# Mutating a nanobody against a Pseudomonas thioesterase

The target is a thioesterase from Pseudomonas: MNIPLPNGRPYEKALVKSEWIDLYGHMNMAYYVMLLDDLGHRILEQFGLGKGYTLELNCGLFTVEANLKYLREVCAGDPLRVELTPLSFDEKRLVTQVELYHDEQNYLSATMRQTAVHVNLDTRKVCPFGDEGRQRLQRMMDAYTSKDFDLSSRVSSD

The starting nanobody, numbered sequentially along its chain: EVQLVESGGGLVQPGRSLTLSCAASGFTIINAILGWYRQAPGKQRELVAAILDDTTYYADSVKGRFTISRDNAKNSIYLQMNSLRPEDTALYYCAIKRLSRTFFPGGPFQTYWGQGTQVTVSS

This is the structural model for those sequences.
């Protein structure tokens, strides 16, 4: 199945919810992980590697490791932008860099390097990507190396 | 105690419709993969339709004729089967898979199956 590529480099947006704020008035460290994973997965879904993939192929990408860096806080009501860059894949793994930006002040707030393994839902074991999965992964990797995903071009059109 | 109870099966003529229901108790269907499977005599069980959040999947053999849906308030899953054909004859099962997005060795996957409801399409 041919999944249309996003028009330009994909991102997701959110607002910091007041429920996410810790005692010191800033977003709690745990909600960074939740938000980056949730919105990062929505970006992967745009390449046919999310919920639809799992329902269709009975396989999914499940996290085995995440490395977080917390760089600058965000507060309730702040507008956020999440970007994802696929770094590499092999026969059974995908490594991504997921980044959280303050969307208005345009600073990098946090990063998450995430390693996921491909798992068959019936066997519950790590398995190689099939031909369809590898094709979708390769299309995604190729799109990110293309000039059509130039972020500067996308921002200027706003 | 987790239970899935299918209903709505029966004997129908080709071209008719049936609605299958699956009532879940002992856990919530929210944030789980919800699916209908079928197994005809002498064949392997096959996925017919699935839904996760707002995303759906249909096997090619039923696409355009079957519709999966859910009612979160009733904790229930449905399969609307239109334009039934003799080849749709099978034992139909609902299944729920609760997944973690984190991988744990030994697998955090829990699949719950109903007992099945028979659908027979013949003239």
């Amino acid at each position: 199945m041919n999944i249309p590529l996003p028009n330009g480099r994909p991102y997701e947006k959110a607002l910091v919810k007041s429920e996410w704020i810790d005692l010191y008035g800033h977003m709690n460290m745990a909600y960074y992980v939740m938000l980056l994973d949730d919105l990062g997965h929505r970006i992967l879904e745009q390449f046919g590697l999310g919920k639809g993939y799992t329902l269709e192929l009975n396989c999914g990408l499940f996290t085995v490791e995440a490395n977080l860096k917390y760089l600058r806080e965000v507060c309730a009501g702040d507008p956020l932008r999440v970007e994802l860059t696929p770094l590499s894949f092999d026969e059974k793994r995908l490594v991504t860099q997921v980044e959280l930006y303050h969307d208005e002040q345009n600073y990098l707030s946090a990063t998450m390097r995430q390693t996921a393994v491909h798992v068959n839902l019936d066997t519950r074991k790590v398995c190689p990507f099939g031909d369809e999965g590898r094709q979708r992964l390769q299309r995604m990797m190729d799109a990110y190396t293309s000039k059509d995903f130039d972020l500067s071009s996308r921002v200027s059109s706003d | 105690e987790v239970q899935l109870v299918e209903s709505g099966g029966g004997l129908v003529q080709p071209g008719r419709s049936l609605t299958l229901s699956c009532a879940a108790s002992g856990f919530t269907i929210i944030n789980a993969i919800l699916g209908w499977y079928r197994q005809a005599p002498g064949k392997q069980r096959e996925l017919v339709a699935a839904i996760l959040d707002d995303t759906t999947y249909y096997a090619d053999s039923v696409k355009g004729r079957f519709t999966i849906s859910r009612d979160n308030a009733k904790n229930s899953i449905y399969l609307q089967m239109n334009s039934l054909r003799p080849e749709d004859t099978a034992l139909y099962y609902c299944a729920i898979k609760r997944l973690s997005r984190t991988f744990f060795p030994g697998g955090p996957f829990q699949t719950y199956w109903g007992q099945g409801t028979q659908v027979t399409v013949s003239s």

All structures and binding effects here are computed estimates that only experiments could confirm.

## Design 1: A50M and T102Q

Briefly, what do A50M and T102Q in the binder do to binding?

Result: They have essentially no predicted effect, so the starting design remains the baseline.

In CDR2, methionine rests against target L55 just as alanine does. In CDR3, position 102 only grazes target F62 and T63 with either side chain. Binder K97 loses its hydrogen bond to target N58, and the longer side chains find no new partners.

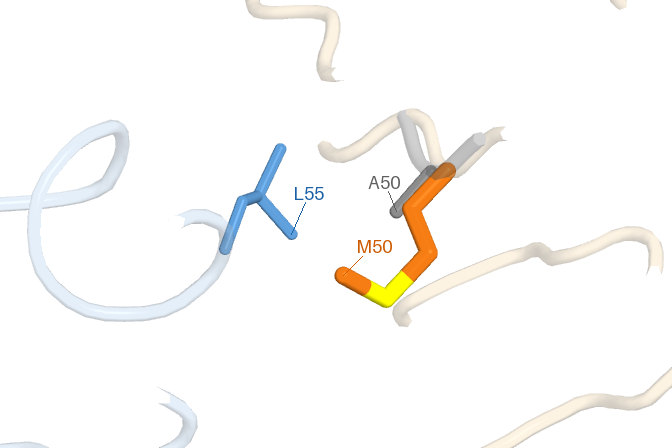
A50M beside target L55, with the old side chain in gray, the new one in orange and target residues in blue. In every panel, a dashed line is a polar contact in that particular model; the description keeps to bonds found in a majority of the models.

## Design 2: I33T and F109H

Would I33T with F109H count as affinity maturation?

Result: No, predicted affinity erodes, and the baseline stays.

I33 in CDR1 lies against target L55, while F109 in CDR3 covers target F62, V119 and R124 and hydrogen-bonds to R124 through its backbone. Threonine merely brushes L55, and histidine hardly reaches R124. Lost hydrophobic contact is a likely cause, though either mutation could be responsible.

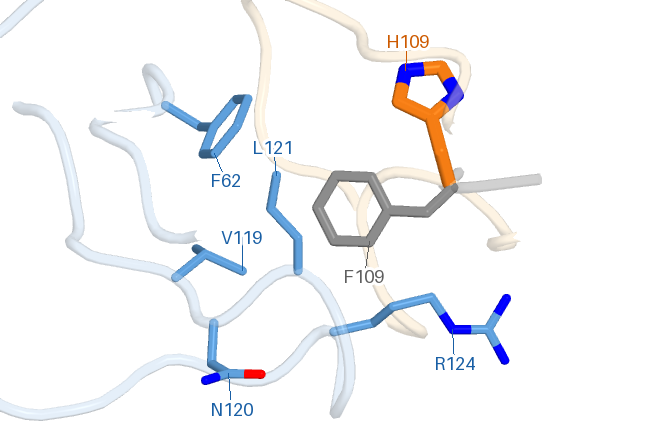
F109H with target F62, V119, L121 and R124.

## Design 3: A50R and F109N

A quick check on A50R with F109N: gain, loss or wash?

Result: A predicted gain, and this design becomes the baseline.

R50 keeps alanine's contact with target L55, and its long, polar side chain adds hydrogen bonds to the L55 backbone and target N58. N109 gives up phenylalanine's packing but bonds to the backbone of target D122. Binder K97 moves its hydrogen bond from N58 to the backbone of target L121. The new bonds may outweigh the lost packing, but this pair alone cannot assign the credit.

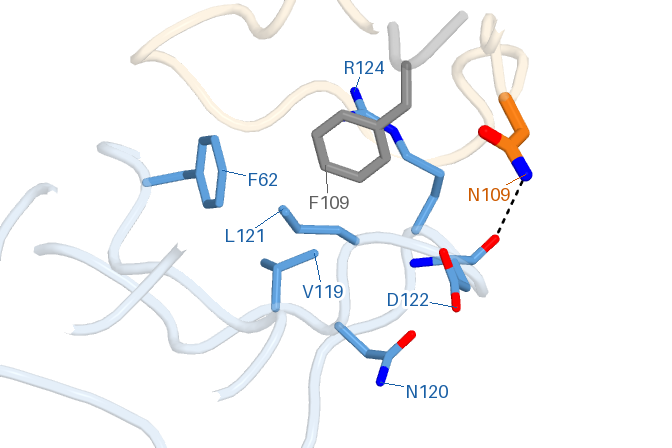
F109N with target F62, V119, D122 and R124.

## Design 4: R101S

Is there any reason to worry about R101S?

Result: Yes, binding is predicted to worsen, so the baseline keeps arginine.

R101 in CDR3 forms a salt bridge with target D37 and both packs against and hydrogen-bonds to target H41. Serine retains only the backbone-to-backbone bond with target T63. Short and uncharged, it presumably cannot engage those two helix residues.

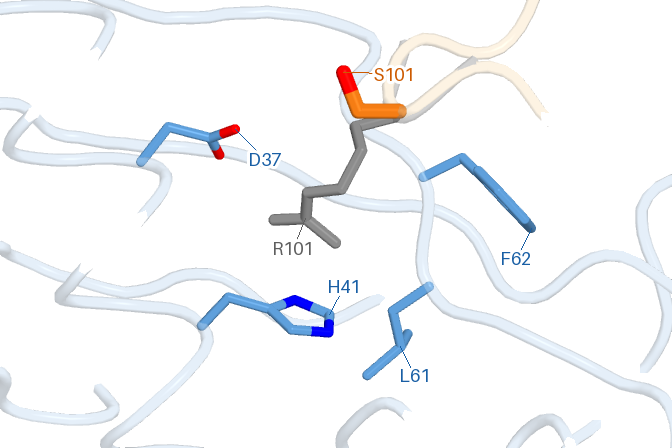
R101S with target D37, H41, L61 and F62.

## Design 5: R50T and R101Q

In short, how do R50T and R101Q affect binding?

Result: They greatly impair modelled binding, and neither is kept.

T50 loses arginine's hydrogen bonds to target L55 and N58. Q101 loses target D37 and H41, and the backbones of binder residues 101 and 103 both let go of target T63. Binder K97 switches back from target L121 to N58. Weakening two parts of the interface at once probably explains the size of the drop.

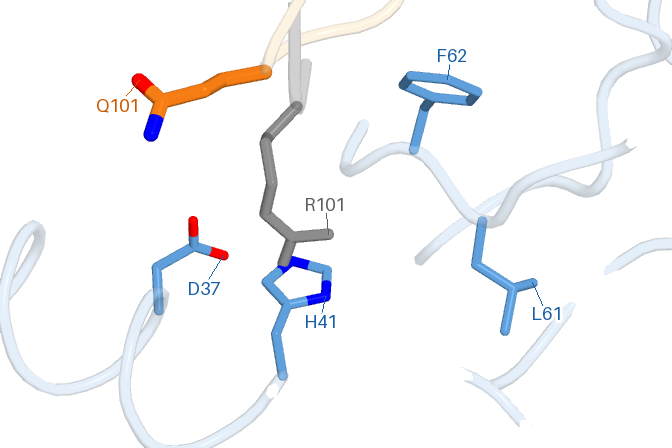
R101Q with target D37, H41, L61 and F62.

## Design 6: G107R and N109D

Do G107R and N109D mature affinity?

Result: No, computed affinity stays about flat, and the baseline is unchanged.

Position 107 in CDR3 only skims target R124, whether glycine or arginine. D109 trades asparagine's bond to the target D122 backbone for packing against R124, without forming a salt bridge. Binder R101 also loses its hydrogen bond to target H41. These shifts may be minor or may cancel.

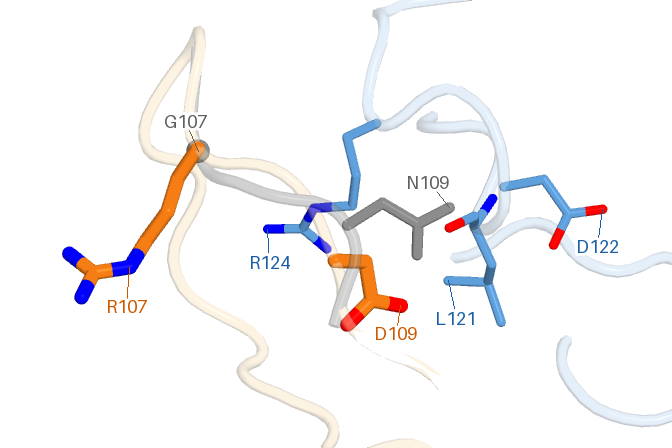
N109D and G107R with target L121, D122 and R124.

## Design 7: I33Y and K97R

Gain, loss or wash for I33Y with K97R?

Result: A gain in predicted binding, and both mutations join the baseline.

Isoleucine contacts only target L55. Tyrosine, with a broad ring and a hydroxyl, lies against target T54, L55 and L121 and hydrogen-bonds to N58 and the T54 backbone. R97 in CDR3 keeps lysine's bond to the L121 backbone and adds packing there.

Binder R50 now leans on N58 instead of bonding to it, N109 loses its bond to target D122, and R101 gains one to the target L61 backbone. Wider coverage plausibly explains the gain, which belongs to the pair.

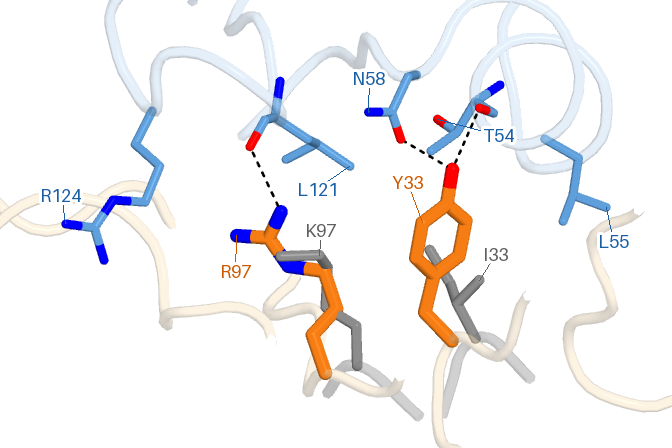
I33Y and K97R with target T54, L55, N58 and L121.

## Design 8: T102V

Should T102V give us pause?

Result: No, it is expected to enhance binding, and it is carried forward.

Valine replaces threonine's hydroxyl with a methyl group, and both make only glancing contact with target F62 and T63, so local contacts do not explain the gain. Elsewhere, binder P108 settles onto target V119 and L121, while R97 approaches the similarly charged target R124. Valine may favor a loop shape that fits better overall.

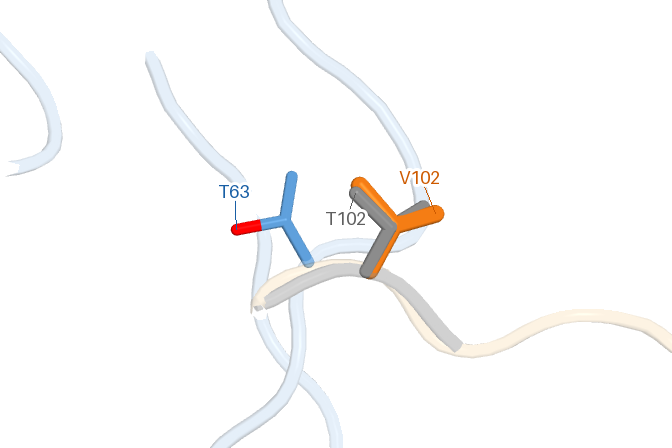
T102V beside target T63.

## Design 9: R101K and G106I

Briefly, what happens to binding with R101K and G106I?

Result: It is predicted to suffer badly, and the baseline stands.

K101 forms salt bridges with target D37 and D38 but lacks arginine's contacts with target H41 and the L61 backbone. I106 in CDR3 loses glycine's faint contact with target R124, and binder P108 stops packing against V119, L121 and R124. Charge alone may be insufficient at 101, or the loop may need glycine's flexibility; the pair cannot tell us which.

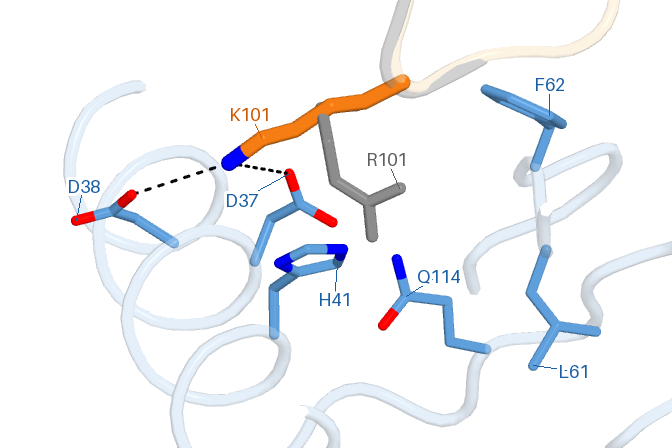
R101K with target D37, D38, H41 and L61.

## Design 10: Y33A and T55M

Would Y33A with T55M be an affinity-maturing change?

Result: No, it sharply erodes predicted affinity and is set aside.

Alanine loses all of tyrosine's contacts with target T54, L55, N58 and L121. In CDR2, binder position 55 leaves target L55 to lie against E45, K51 and G52. Binder R97 shifts from target L121 to N58 and D122. The missing ring is the likelier cause, although methionine is not tested alone.

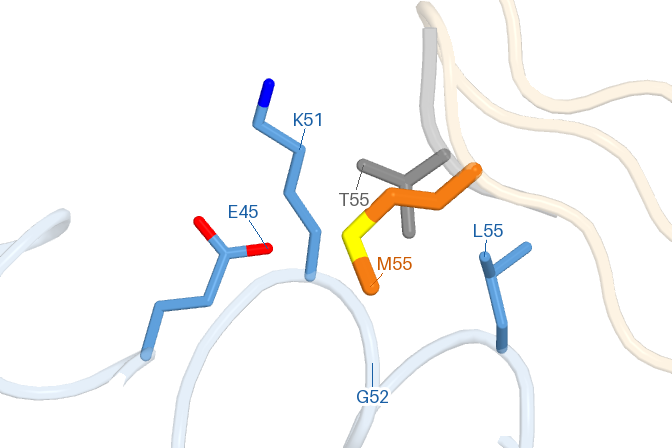
T55M with target E45, K51, G52 and L55.

## Design 11: R50A and L99V

Are R50A and L99V together a gain, a loss or a wash?

Result: A large predicted loss, so the baseline holds.

A50 still touches target L55 but gives up the backbone hydrogen bond and the contact with target N58. Binder Y33 also loses its bonds to target T54 and N58, suggesting that R50 helps position it. In CDR3, the shorter V99 contacts target F62 instead of L121. New links from binder R97 to target N58 and D122 apparently do not compensate.

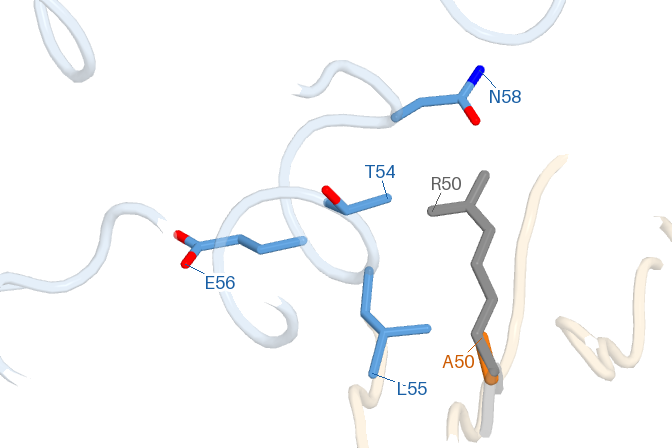
R50A with target T54, L55, E56 and N58.

## Design 12: D54P

Need we be concerned about D54P?

Result: No, it seems to leave modelled binding alone, and the baseline stays as it is.

Binder D54 in CDR2 has no lasting contact with the target, and proline only brushes target K51. Its neighbor D53 exchanges a salt bridge with K51 for a backbone hydrogen bond, apparently an even trade.

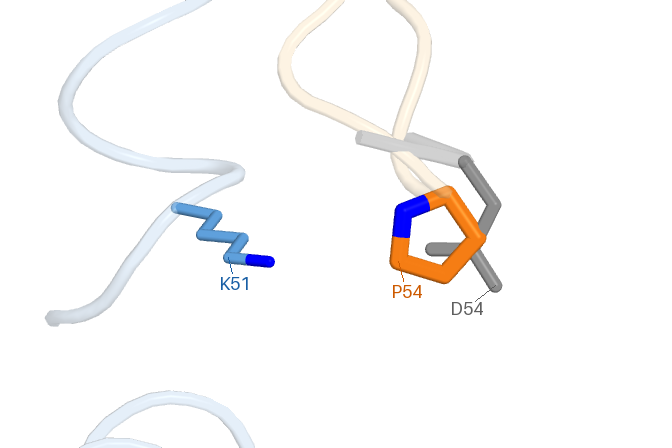
D54P beside target K51.

## Design 13: R101H

What does R101H do to binding?

Result: It impairs predicted binding and is not kept.

Histidine still sits against target D37 and H41 and keeps the backbone pairing with target T63. However, a hydrogen bond replaces the D37 salt bridge, and the bond to the target L61 backbone disappears. Taken with serine, this suggests that arginine's reach and charge matter here.

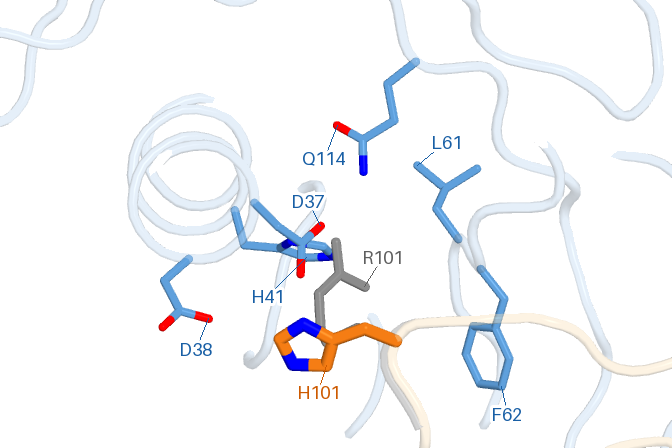
R101H with target D37, D38, H41 and L61.

## Design 14: F103R

Does F103R qualify as affinity maturation?

Result: No, computed affinity falls, so phenylalanine stays.

F103 in CDR3 rests on a hydrophobic patch formed by target strand residues F62, V64, V117, V119 and V126. Arginine reaches all but V126, keeps the backbone bond with target T63 and adds a hydrogen bond to the target R124 backbone. Placing a charge on this nonpolar surface probably costs more than that bond returns.

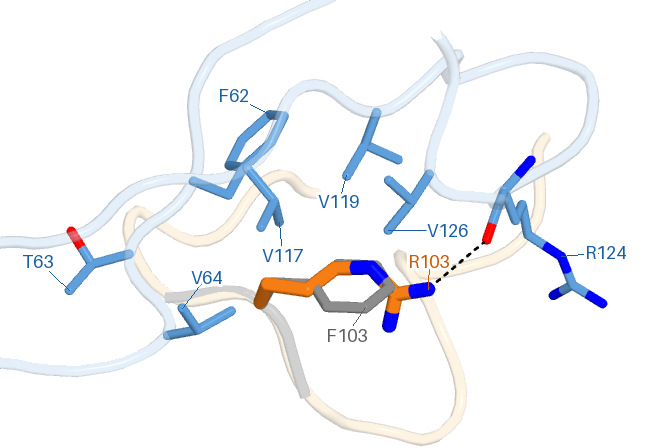
F103R with target F62, V64, V117, V119, R124 and V126.

## Design 15: I51V and Y57N

A quick check on I51V with Y57N: gain, loss or wash?

Result: A heavy loss in predicted binding, and neither is adopted.

In CDR2, position 51 scarcely meets target L55 with either side chain. Y57 spans target L55 and E56, whereas asparagine reaches only L55. Binder Y33 also loses its hold on target T54. Removing the ring at 57 may be the main cost, though an indirect effect of valine remains possible.

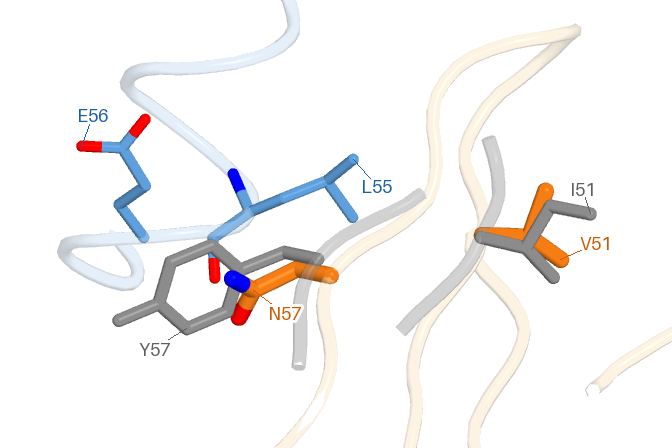
Y57N and I51V with target L55 and E56.

## Design 16: R50A

Is there cause for concern in R50A on its own?

Result: Yes, binding is predicted to weaken, and the baseline retains R50.

Alanine hardly reaches target L55 and loses the bond to its backbone, along with the contact to target N58. Binder Y33 again loses its bonds to target T54 and N58, supporting a positioning role for R50. The drop is smaller than in design 11, which suggests that L99V adds its own cost there.

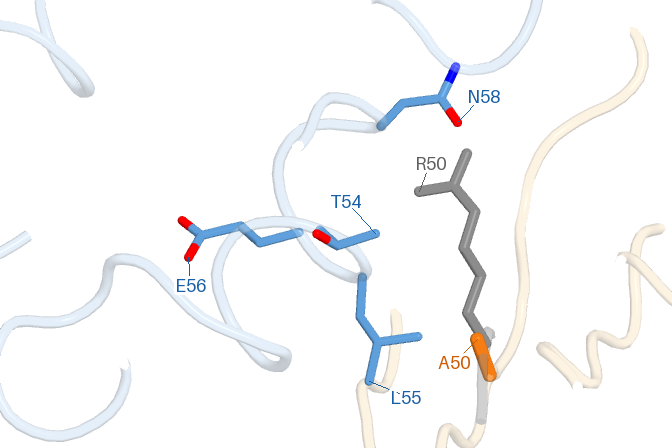
R50A with target T54, L55, E56 and N58.

## The best design overall

Design 8 carries I33Y, A50R, K97R, T102V and F109N. It is predicted to bind far better than the start, and its interface is modelled with confidence.

Its sequence: EVQLVESGGGLVQPGRSLTLSCAASGFTIINAYLGWYRQAPGKQRELVARILDDTTYYADSVKGRFTISRDNAKNSIYLQMNSLRPEDTALYYCAIRRLSRVFFPGGPNQTYWGQGTQVTVSS

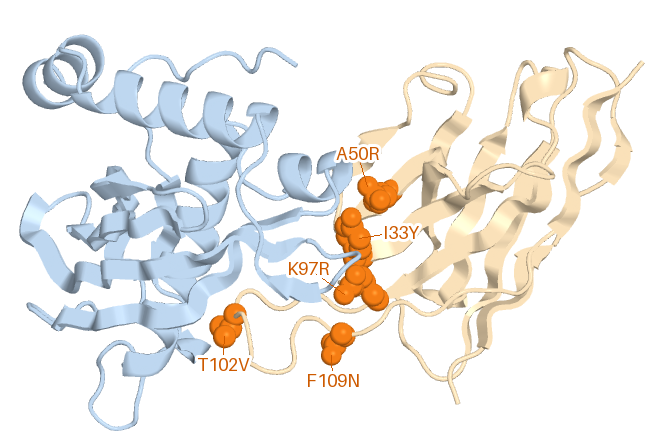
The final complex, with the target in pale blue, the binder in pale orange and side chains that differ from the start as orange spheres.

## What this target wants from a binder

Around target T54, L55 and N58, the predictions favor large side chains that both pack and hydrogen-bond, namely binder Y33 and R50. Binder L52, T55 and Y57 complete the cover over L55, while D53 pairs with target K51.

In CDR3, they favor arginine at 101, facing target D37 and H41, and a hydrophobic ring at 103 on the valine-rich patch, with both backbones bonded to target T63. Binder R97, L99 and P108 gather around target L121, and valine is preferred to threonine at 102.

The substitutions tried at binder positions 54 and 107 appear to matter little. The predictions argue against shortening R50, replacing R101 or putting a charge at 103 and, less certainly because the evidence comes from paired mutations, against shrinking Y33, Y57 or L99.